Editing a minibinder against the bacterial divalent ion tolerance protein CutA

Target sequence: MLVMCTVPNRDTAEILAKALVESRLAACVAIQPPGESVYRWEGRLEKSTELTLFIKTTREGYPALEAAIVRLHPYEVPEILAFDAAGLPAYMKWVSDSVIASSPLLSDSGEE

Starting binder sequence: GSSSKPPPQRKSKEEFLEALQEFMEAFIEALERRAENEEEKEEARQEAEEILEILLELFKKQF

In silico complex, binder last:
Amino acid sequence: MLVMCTVPNRDTAEILAKALVESRLAACVAIQPPGESVYRWEGRLEKSTELTLFIKTTREGYPALEAAIVRLHPYEVPEILAFDAAGLPAYMKWVSDSVIASSPLLSDSGEE
Amino acid sequence: GSSSKPPPQRKSKEEFLEALQEFMEAFIEALERRAENEEEKEEARQEAEEILEILLELFKKQF
Repeated sequence: MLVMCTVPNRDTAEILAKALVESRLAACVAIQPPGESVYRWEGRLEKSTELTLFIKTTREGYPALEAAIVRLHPYEVPEILAFDAAGLPAYMKWVSDSVIASSPLLSDSGEE
Repeated sequence: GSSSKPPPQRKSKEEFLEALQEFMEAFIEALERRAENEEEKEEARQEAEEILEILLELFKKQF
């Protein structure tokens, strides 16, 4: 599973990425260079400078990852988007081995 | 729909501290339930300490 999350600055990006990997909620977090978000607010176009994180985890581990990001993120409602991904089997196995997924202790995906 | 939704709003200091505590509690519970022997319990303790240091740094950077 590929998860996109947006953060307001590099310090947040680096520390959040470190926390997610060290807690084994993510196998890898790729920190993108700063970019601009464009959106409409109160009838006007607004721009914000933000960084995107590409987070790799398992479908089983995603609910715990989402909850962790919500808690650790400085915003009340962070941008979190999750995508199912097909990938190289050896890479996907490495992702699975890197994440805490041996027990349904934290949450259930609702599958099977 | 309305365009009145605000841009991202920051948590207060107290909200953020509570959220960090909730994360630590959940993480420790997961590690403790996974540990099956004394070696794994010691590894879990070390992991918890490392995570705590990271969360304290995150908190300091925000406040």

All structures and binding changes described here come from computational prediction, and none has been measured in the lab.

1. The first design carries F16W and E22D, and it ranks far worse than the starting binder, which serves as the parent sequence. Binder F16, in helix 1, rests against target L72, while binder E22 only grazes target R71. The model cannot place the edited binder with confidence, so there are no new contacts to interpret. The larger indole may fit poorly against target L72, though the shortened acid could also contribute.

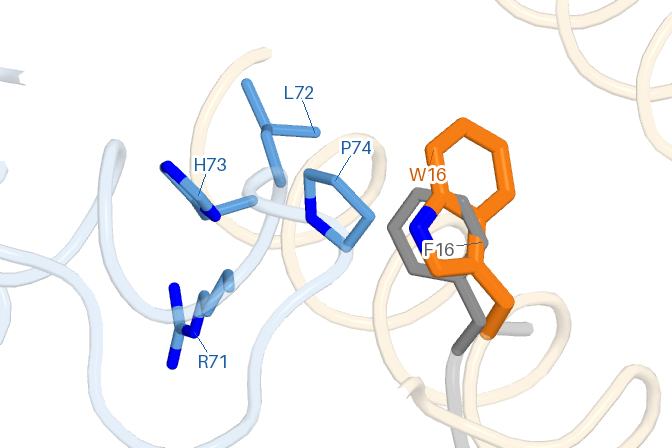
F16W beside target R71, L72, H73 and P74, with the old side chain in gray, the new one in orange and target residues in blue. Here and below, any dashes link polar atoms that lie close in one sampled model; the text goes by what most predictions agree on, which may be fewer bonds.

2. R33P with Q62M is predicted to weaken binding. In the parent sequence, R33 of helix 1 lies against target L105, and Q62 of helix 2 hydrogen-bonds to target T12 while touching target P74. No reliable binding mode emerges after the edits. Proline tends to disrupt a helix and methionine cannot replace the amide's hydrogen bond, so either could be responsible.

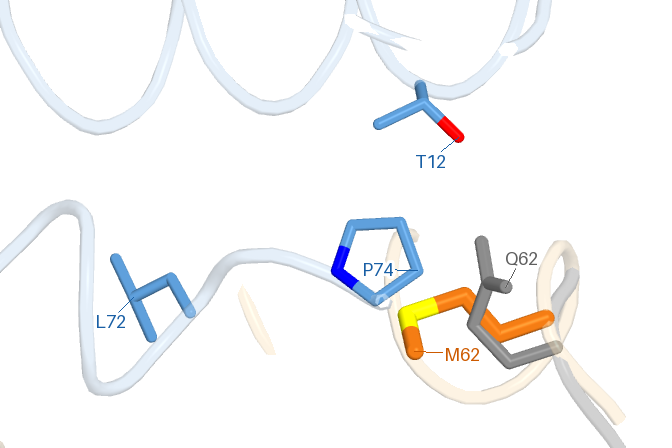
Q62M with target T12, L72 and P74.

3. With P7T, A19V and L58M, predicted affinity is much lower. Each edit alters a different contact: P7 in the binder's N-terminal loop meets target W41, binder A19 meets target R71, and binder L58 lies against target I15 and L72. The new complex is too uncertain to show which matters most. A branched valine may crowd the alanine's site, and flexible methionine may pack less snugly than leucine.

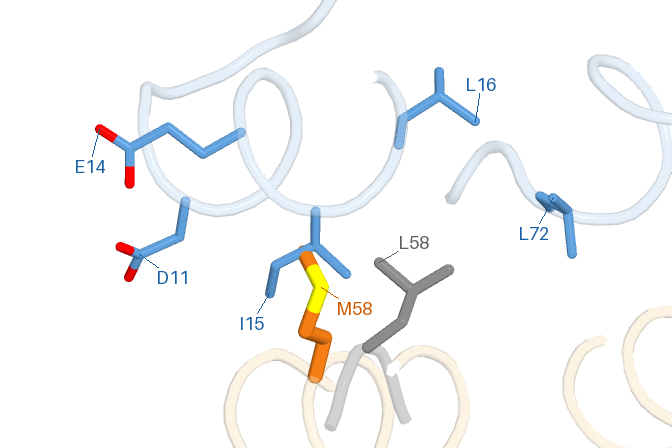
L58M, overlaid on the parent sequence's pose, with target D11, E14, I15, L16 and L72.

4. A26L, F27L and A30S, all in helix 1, are together predicted to be deleterious. Binder F27 packs against target S23, which the leucine scarcely reaches, and serine gives up the contacts of binder A30 with target L105 and L106. Position 26 stays marginal, trading a glancing contact with target L106 for others with target R71, L105 and S107. Farther off, binder K11 loses its hydrogen bond to the target R71 backbone, and binder L58 leaves target L72 and picks up T12. Thinner packing along helix 1 may be unsettling the wider interface.

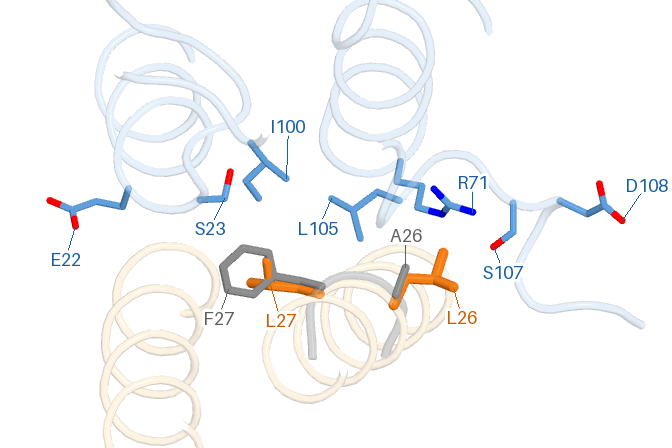
A26L and F27L with target E22, S23, R71, I100, L105, S107 and D108.

5. The design with S3T and F27V ranks worse. Binder S3 only brushes target W41 and E42, and threonine makes no lasting contact. Valine at 27 just skims target S23 and L105, whereas the phenylalanine sits against S23. Both smaller side chains tried here loosen that contact, which suggests that the ring's reach is useful, although neither is tested alone.

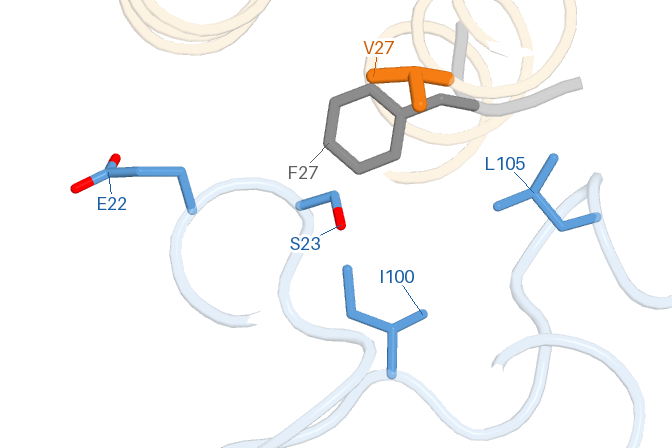
F27V near target E22, S23, I100 and L105.

6. Combining F16R, F23I and E57F makes the binder less likely to bind, by the model, and leaves its placement unresolved. Binder F23 normally nestles among target L25, A68, R71 and L72, with binder F16 also on L72 and binder E57 against target I15. Putting a charge on this largely nonpolar patch while removing both rings is a plausible cause, but the part played by E57F cannot be separated.

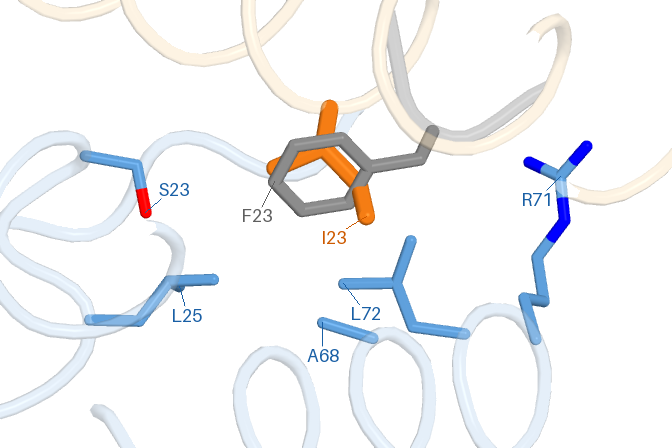
F23I among target S23, L25, A68, R71 and L72.

7. S4Y plus F23Y is predicted to be strongly deleterious. Binder S4 has only a faint contact with target W41, so suspicion falls more naturally on position 23. A tyrosine hydroxyl among target L25, A68 and L72 might be buried without a partner. That remains an inference, since both edits come together and the model finds no convincing arrangement of the chains.

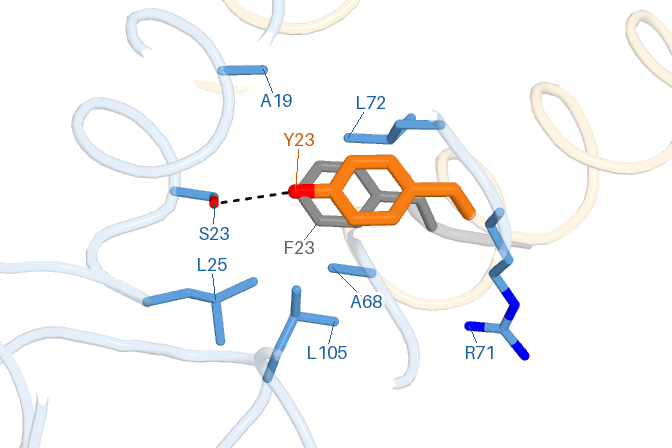
F23Y with target A19, S23, L25, A68, R71, L72 and L105.

8. K11V, A19E and F23D give a design that ranks far worse, with no dependable docking. Binder K11 hydrogen-bonds to the backbone of target V70, R71 and H73, pairs main chain to main chain with target P74, and lies along target Y75 and E76. Lysine suits the exposed carbonyls at the end of a helix, and valine has no side-chain donor to offer them. The other edits put acids against target R71 and into the nonpolar site of binder F23, where burying a charge is probably costly.

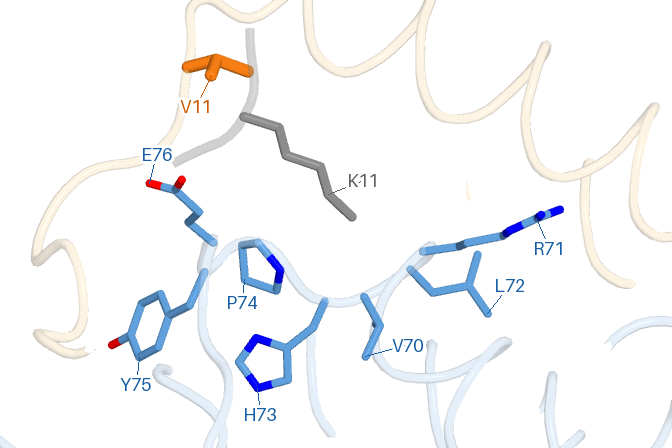
K11V beside the target stretch from V70 to E76.

9. Predicted affinity is lower with R33Y and L58I. The parent sequence has R33 on target L105 and L58 on target I15 and L72, but neither replacement can be located reliably. Isoleucine keeps leucine's volume while branching closer to the backbone, so shape may matter at 58 as well as hydrophobicity. The tyrosine could equally share the blame.

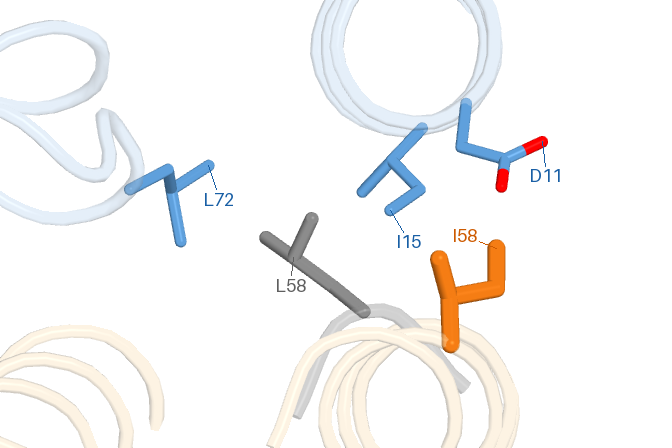
L58I with target D11, I15 and L72.

10. Introducing two phenylalanines, S4F and R33F, is predicted to weaken binding. Neither ring finds a stable partner, so the light touch of binder S4 on target W41 and the packing of binder R33 on target L105 both disappear. Binder L58 gains a contact with target T12, evidently without making up the difference. The added hydrophobic surface seems to go unused.

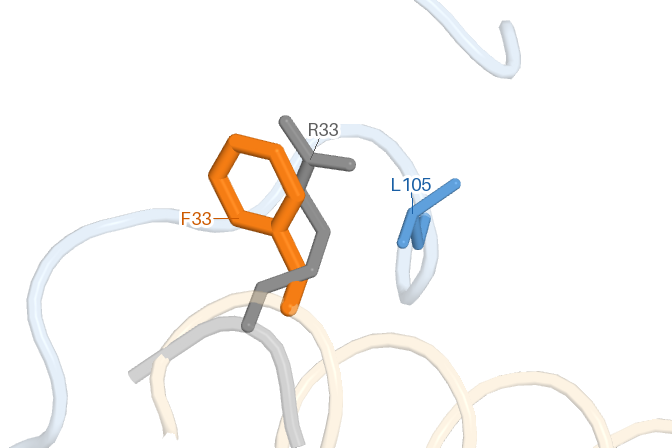
R33F and target L105.

11. Pairing S3I with L58I lowers predicted affinity sharply, and the binder has no well-defined position on the target. Binder S3 hardly engages target W41 and E42, whereas binder L58 spans target I15 and L72. A second setback involving L58I strengthens the case for leucine, though the different sizes of the two losses suggest that the accompanying edits matter too.

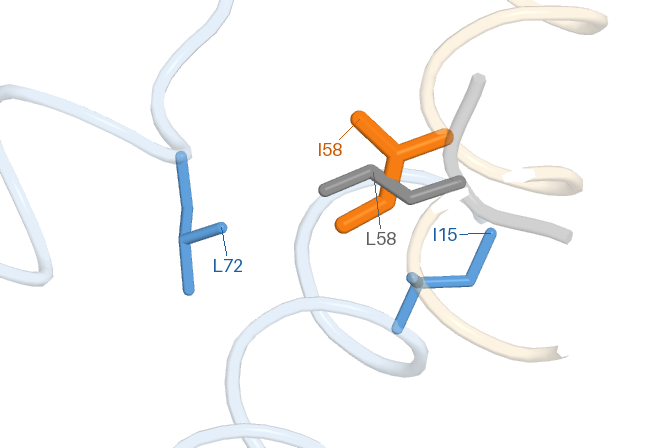
L58I next to target I15 and L72.

12. The design bearing P6E, F23N and F27Y is much less likely to bind, by the model. The original residues contact target W41, the patch around target L72, and target S23, respectively. No trustworthy complex shows what replaces those contacts. Asparagine is small and polar for the site that binder F23 fills, which fits the poor showing of every design that edits this ring.

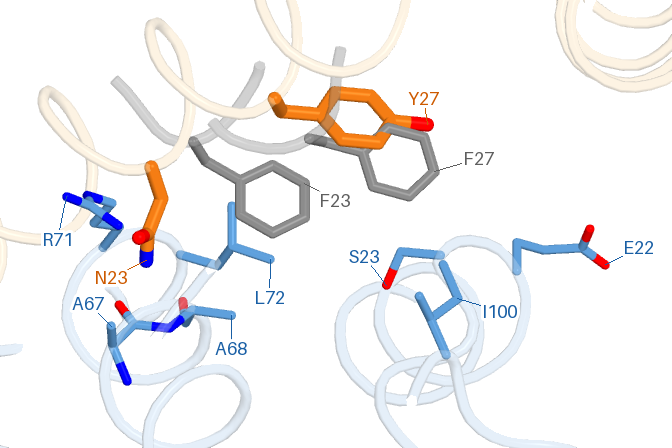
F23N and F27Y, overlaid on the parent sequence's pose, with target E22, S23, A67, A68, R71, L72 and I100.

13. S3P together with R33E ranks worse, and the binding geometry becomes uncertain. Binder S3 is peripheral, at the edge of target W41 and E42, while binder R33 leans on target L105. Glutamate shortens that side chain and reverses its charge. Designs with proline, tyrosine, phenylalanine or glutamate at 33 all lose ground, hinting that arginine's long, flexible chain is useful, though each carries a second edit.

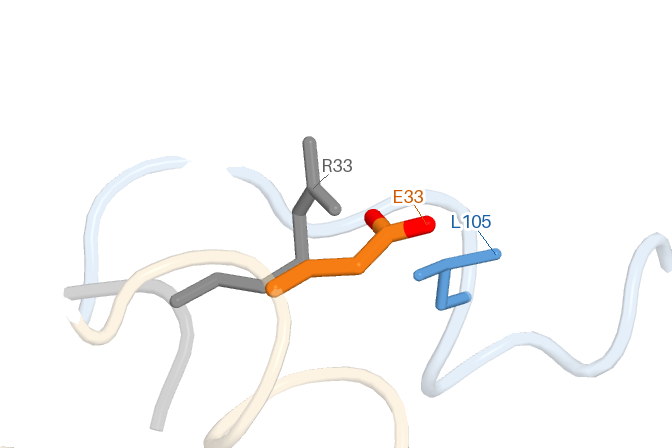
R33E beside target L105.

14. L31M and L55G are predicted to be deleterious as a pair. Binder L31 has no persistent target contact in the parent sequence, but binder L55 helps cover target L72. Glycine removes that side chain and is also a poor helix former. Either effect could explain the result, although the modelled complex is too doubtful to confirm it.

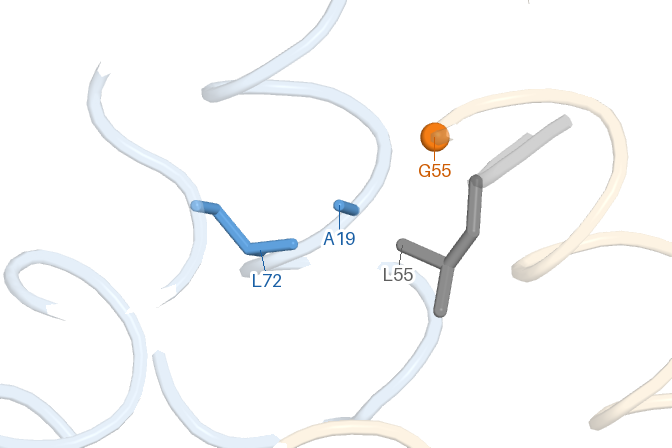
L55G with target A19 and L72.

15. With A19V and L20M, binding is predicted to weaken greatly. These neighbours in helix 1 sit against target R71 and L72, respectively, and once they are edited the model settles on no clear binding mode. Both edits preserve nonpolar character, so a steric explanation seems likeliest. Both designs containing A19V fall far behind, consistent with little spare room against target R71.

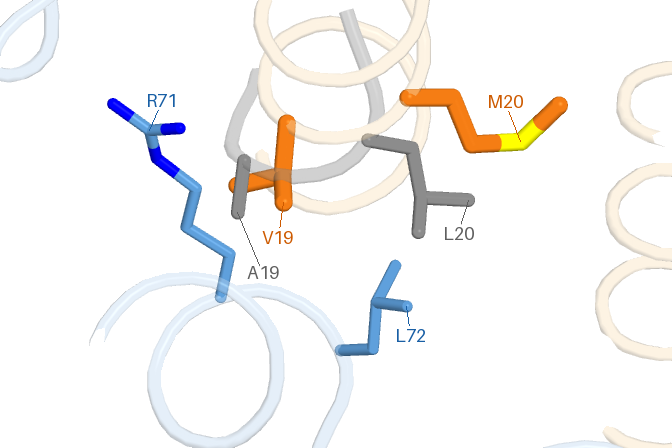
A19V and L20M facing target R71 and L72.

16. E25R with A26L is predicted to be beneficial, and this design becomes the parent sequence. Binder position 25 makes no sustained target contact as either residue, and position 26 exchanges a slight touch on target L106 for one on target R71. These contacts do not explain the gain. A26L also appears in design 4, so that loss may stem from its companions, F27L and A30S.

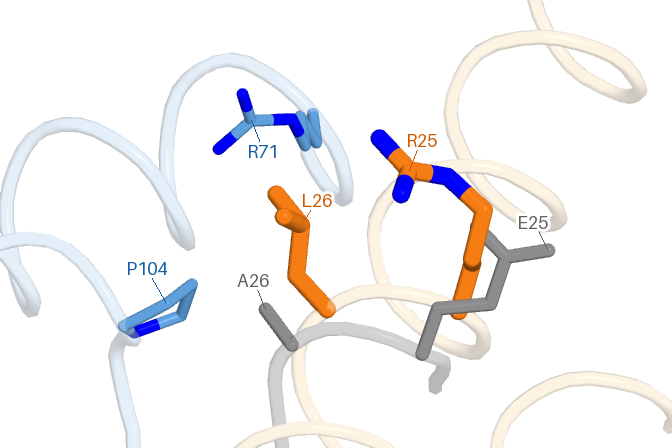
A26L and E25R with target R71 and P104.

17. Adding S2P, P7G and Q9R is predicted to be neutral, so the parent sequence stays as it is. Binder position 2 has no steady partner before or after. Glycine at 7 replaces proline's packing on target W41 with a backbone hydrogen bond to it, and arginine at 9 keeps the main-chain hydrogen bond with target E76 while also packing against that residue. Meanwhile binder P6 shifts from target W41 to E46, and binder K11 loses its packing on target P74. The gains and losses appear to cancel.

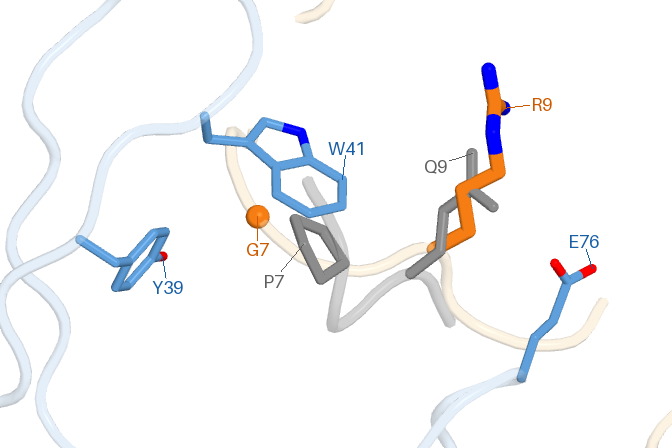
Q9R and P7G with target Y39, W41 and E76.

18. P6N, P7G and Q9R together are predicted to strengthen binding, and all are carried forward. Where binder P6 lay on target W41, asparagine makes a backbone hydrogen bond to target Y39 and packs against target E46. Binder G7 only grazes target Y39 and W41, and binder R9 again adds packing to its hydrogen bond with target E76. Elsewhere, binder A30 gains contact with target L105, and binder R34 with target P104. Removing both prolines may let the loop lie better along the target's strand. Comparison with design 17 points to P6N in this setting, although S2P is also absent here.

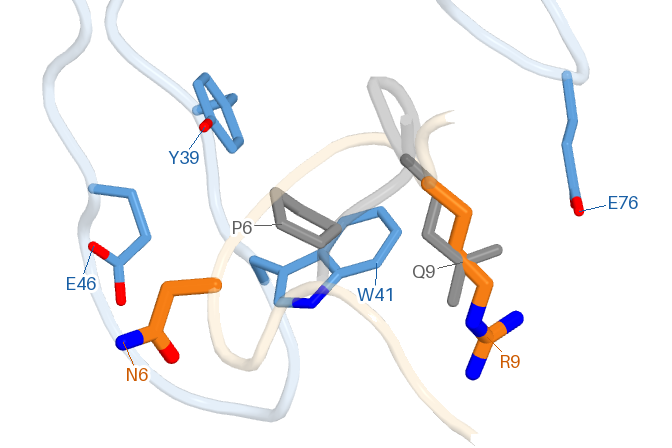
Q9R and P6N with target Y39, W41, E46 and E76.

Design 18 is the best overall. It carries P6N, P7G, Q9R, E25R and A26L, ranks far better than the starting binder, and has a confidently predicted interface.

Final binder sequence: GSSSKNGPRRKSKEEFLEALQEFMRLFIEALERRAENEEEKEEARQEAEEILEILLELFKKQF

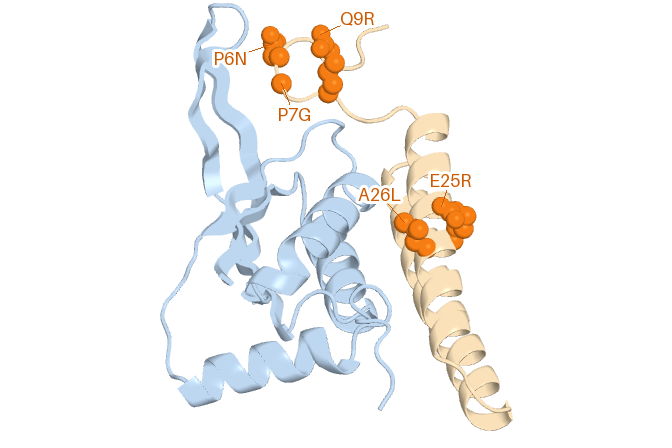
The whole final complex, with the target in pale blue, the binder in pale orange and side chains that differ from the start as orange spheres.

The predictions favor a binder that surrounds target L72 with closely fitted nonpolar side chains: phenylalanine at 16 and 23 and leucine at 20, 55 and 58, with a small alanine at 19 against target R71. They also favor keeping binder F27 and A30, which in the final model meet target P104 and L105, with F27 reaching target S23 as well. Because the edits always come in groups, these preferences for individual positions are inferences.

Around that core, the favored design keeps binder K11 hydrogen-bonded to the backbone of target V70, R71 and H73, and binder Q62 to target T12. Salt bridges join binder E47 to target R24 and binder K61 to target D11. The N-terminal loop does best with N6, G7 and R9 together, making backbone hydrogen bonds to target Y39 and E76 and, through binder K5, to target W41. Binder R25 and L26 are favored as a pair despite having little direct contact.

The predictions argue against polar or smaller residues at binder position 23, shorter side chains at 27, β-branching at 19 or 58, replacing R33, and proline or glycine within the helices. Even conservative edits in the core accompany large predicted losses, while the gains come from the edge of the interface and the loop.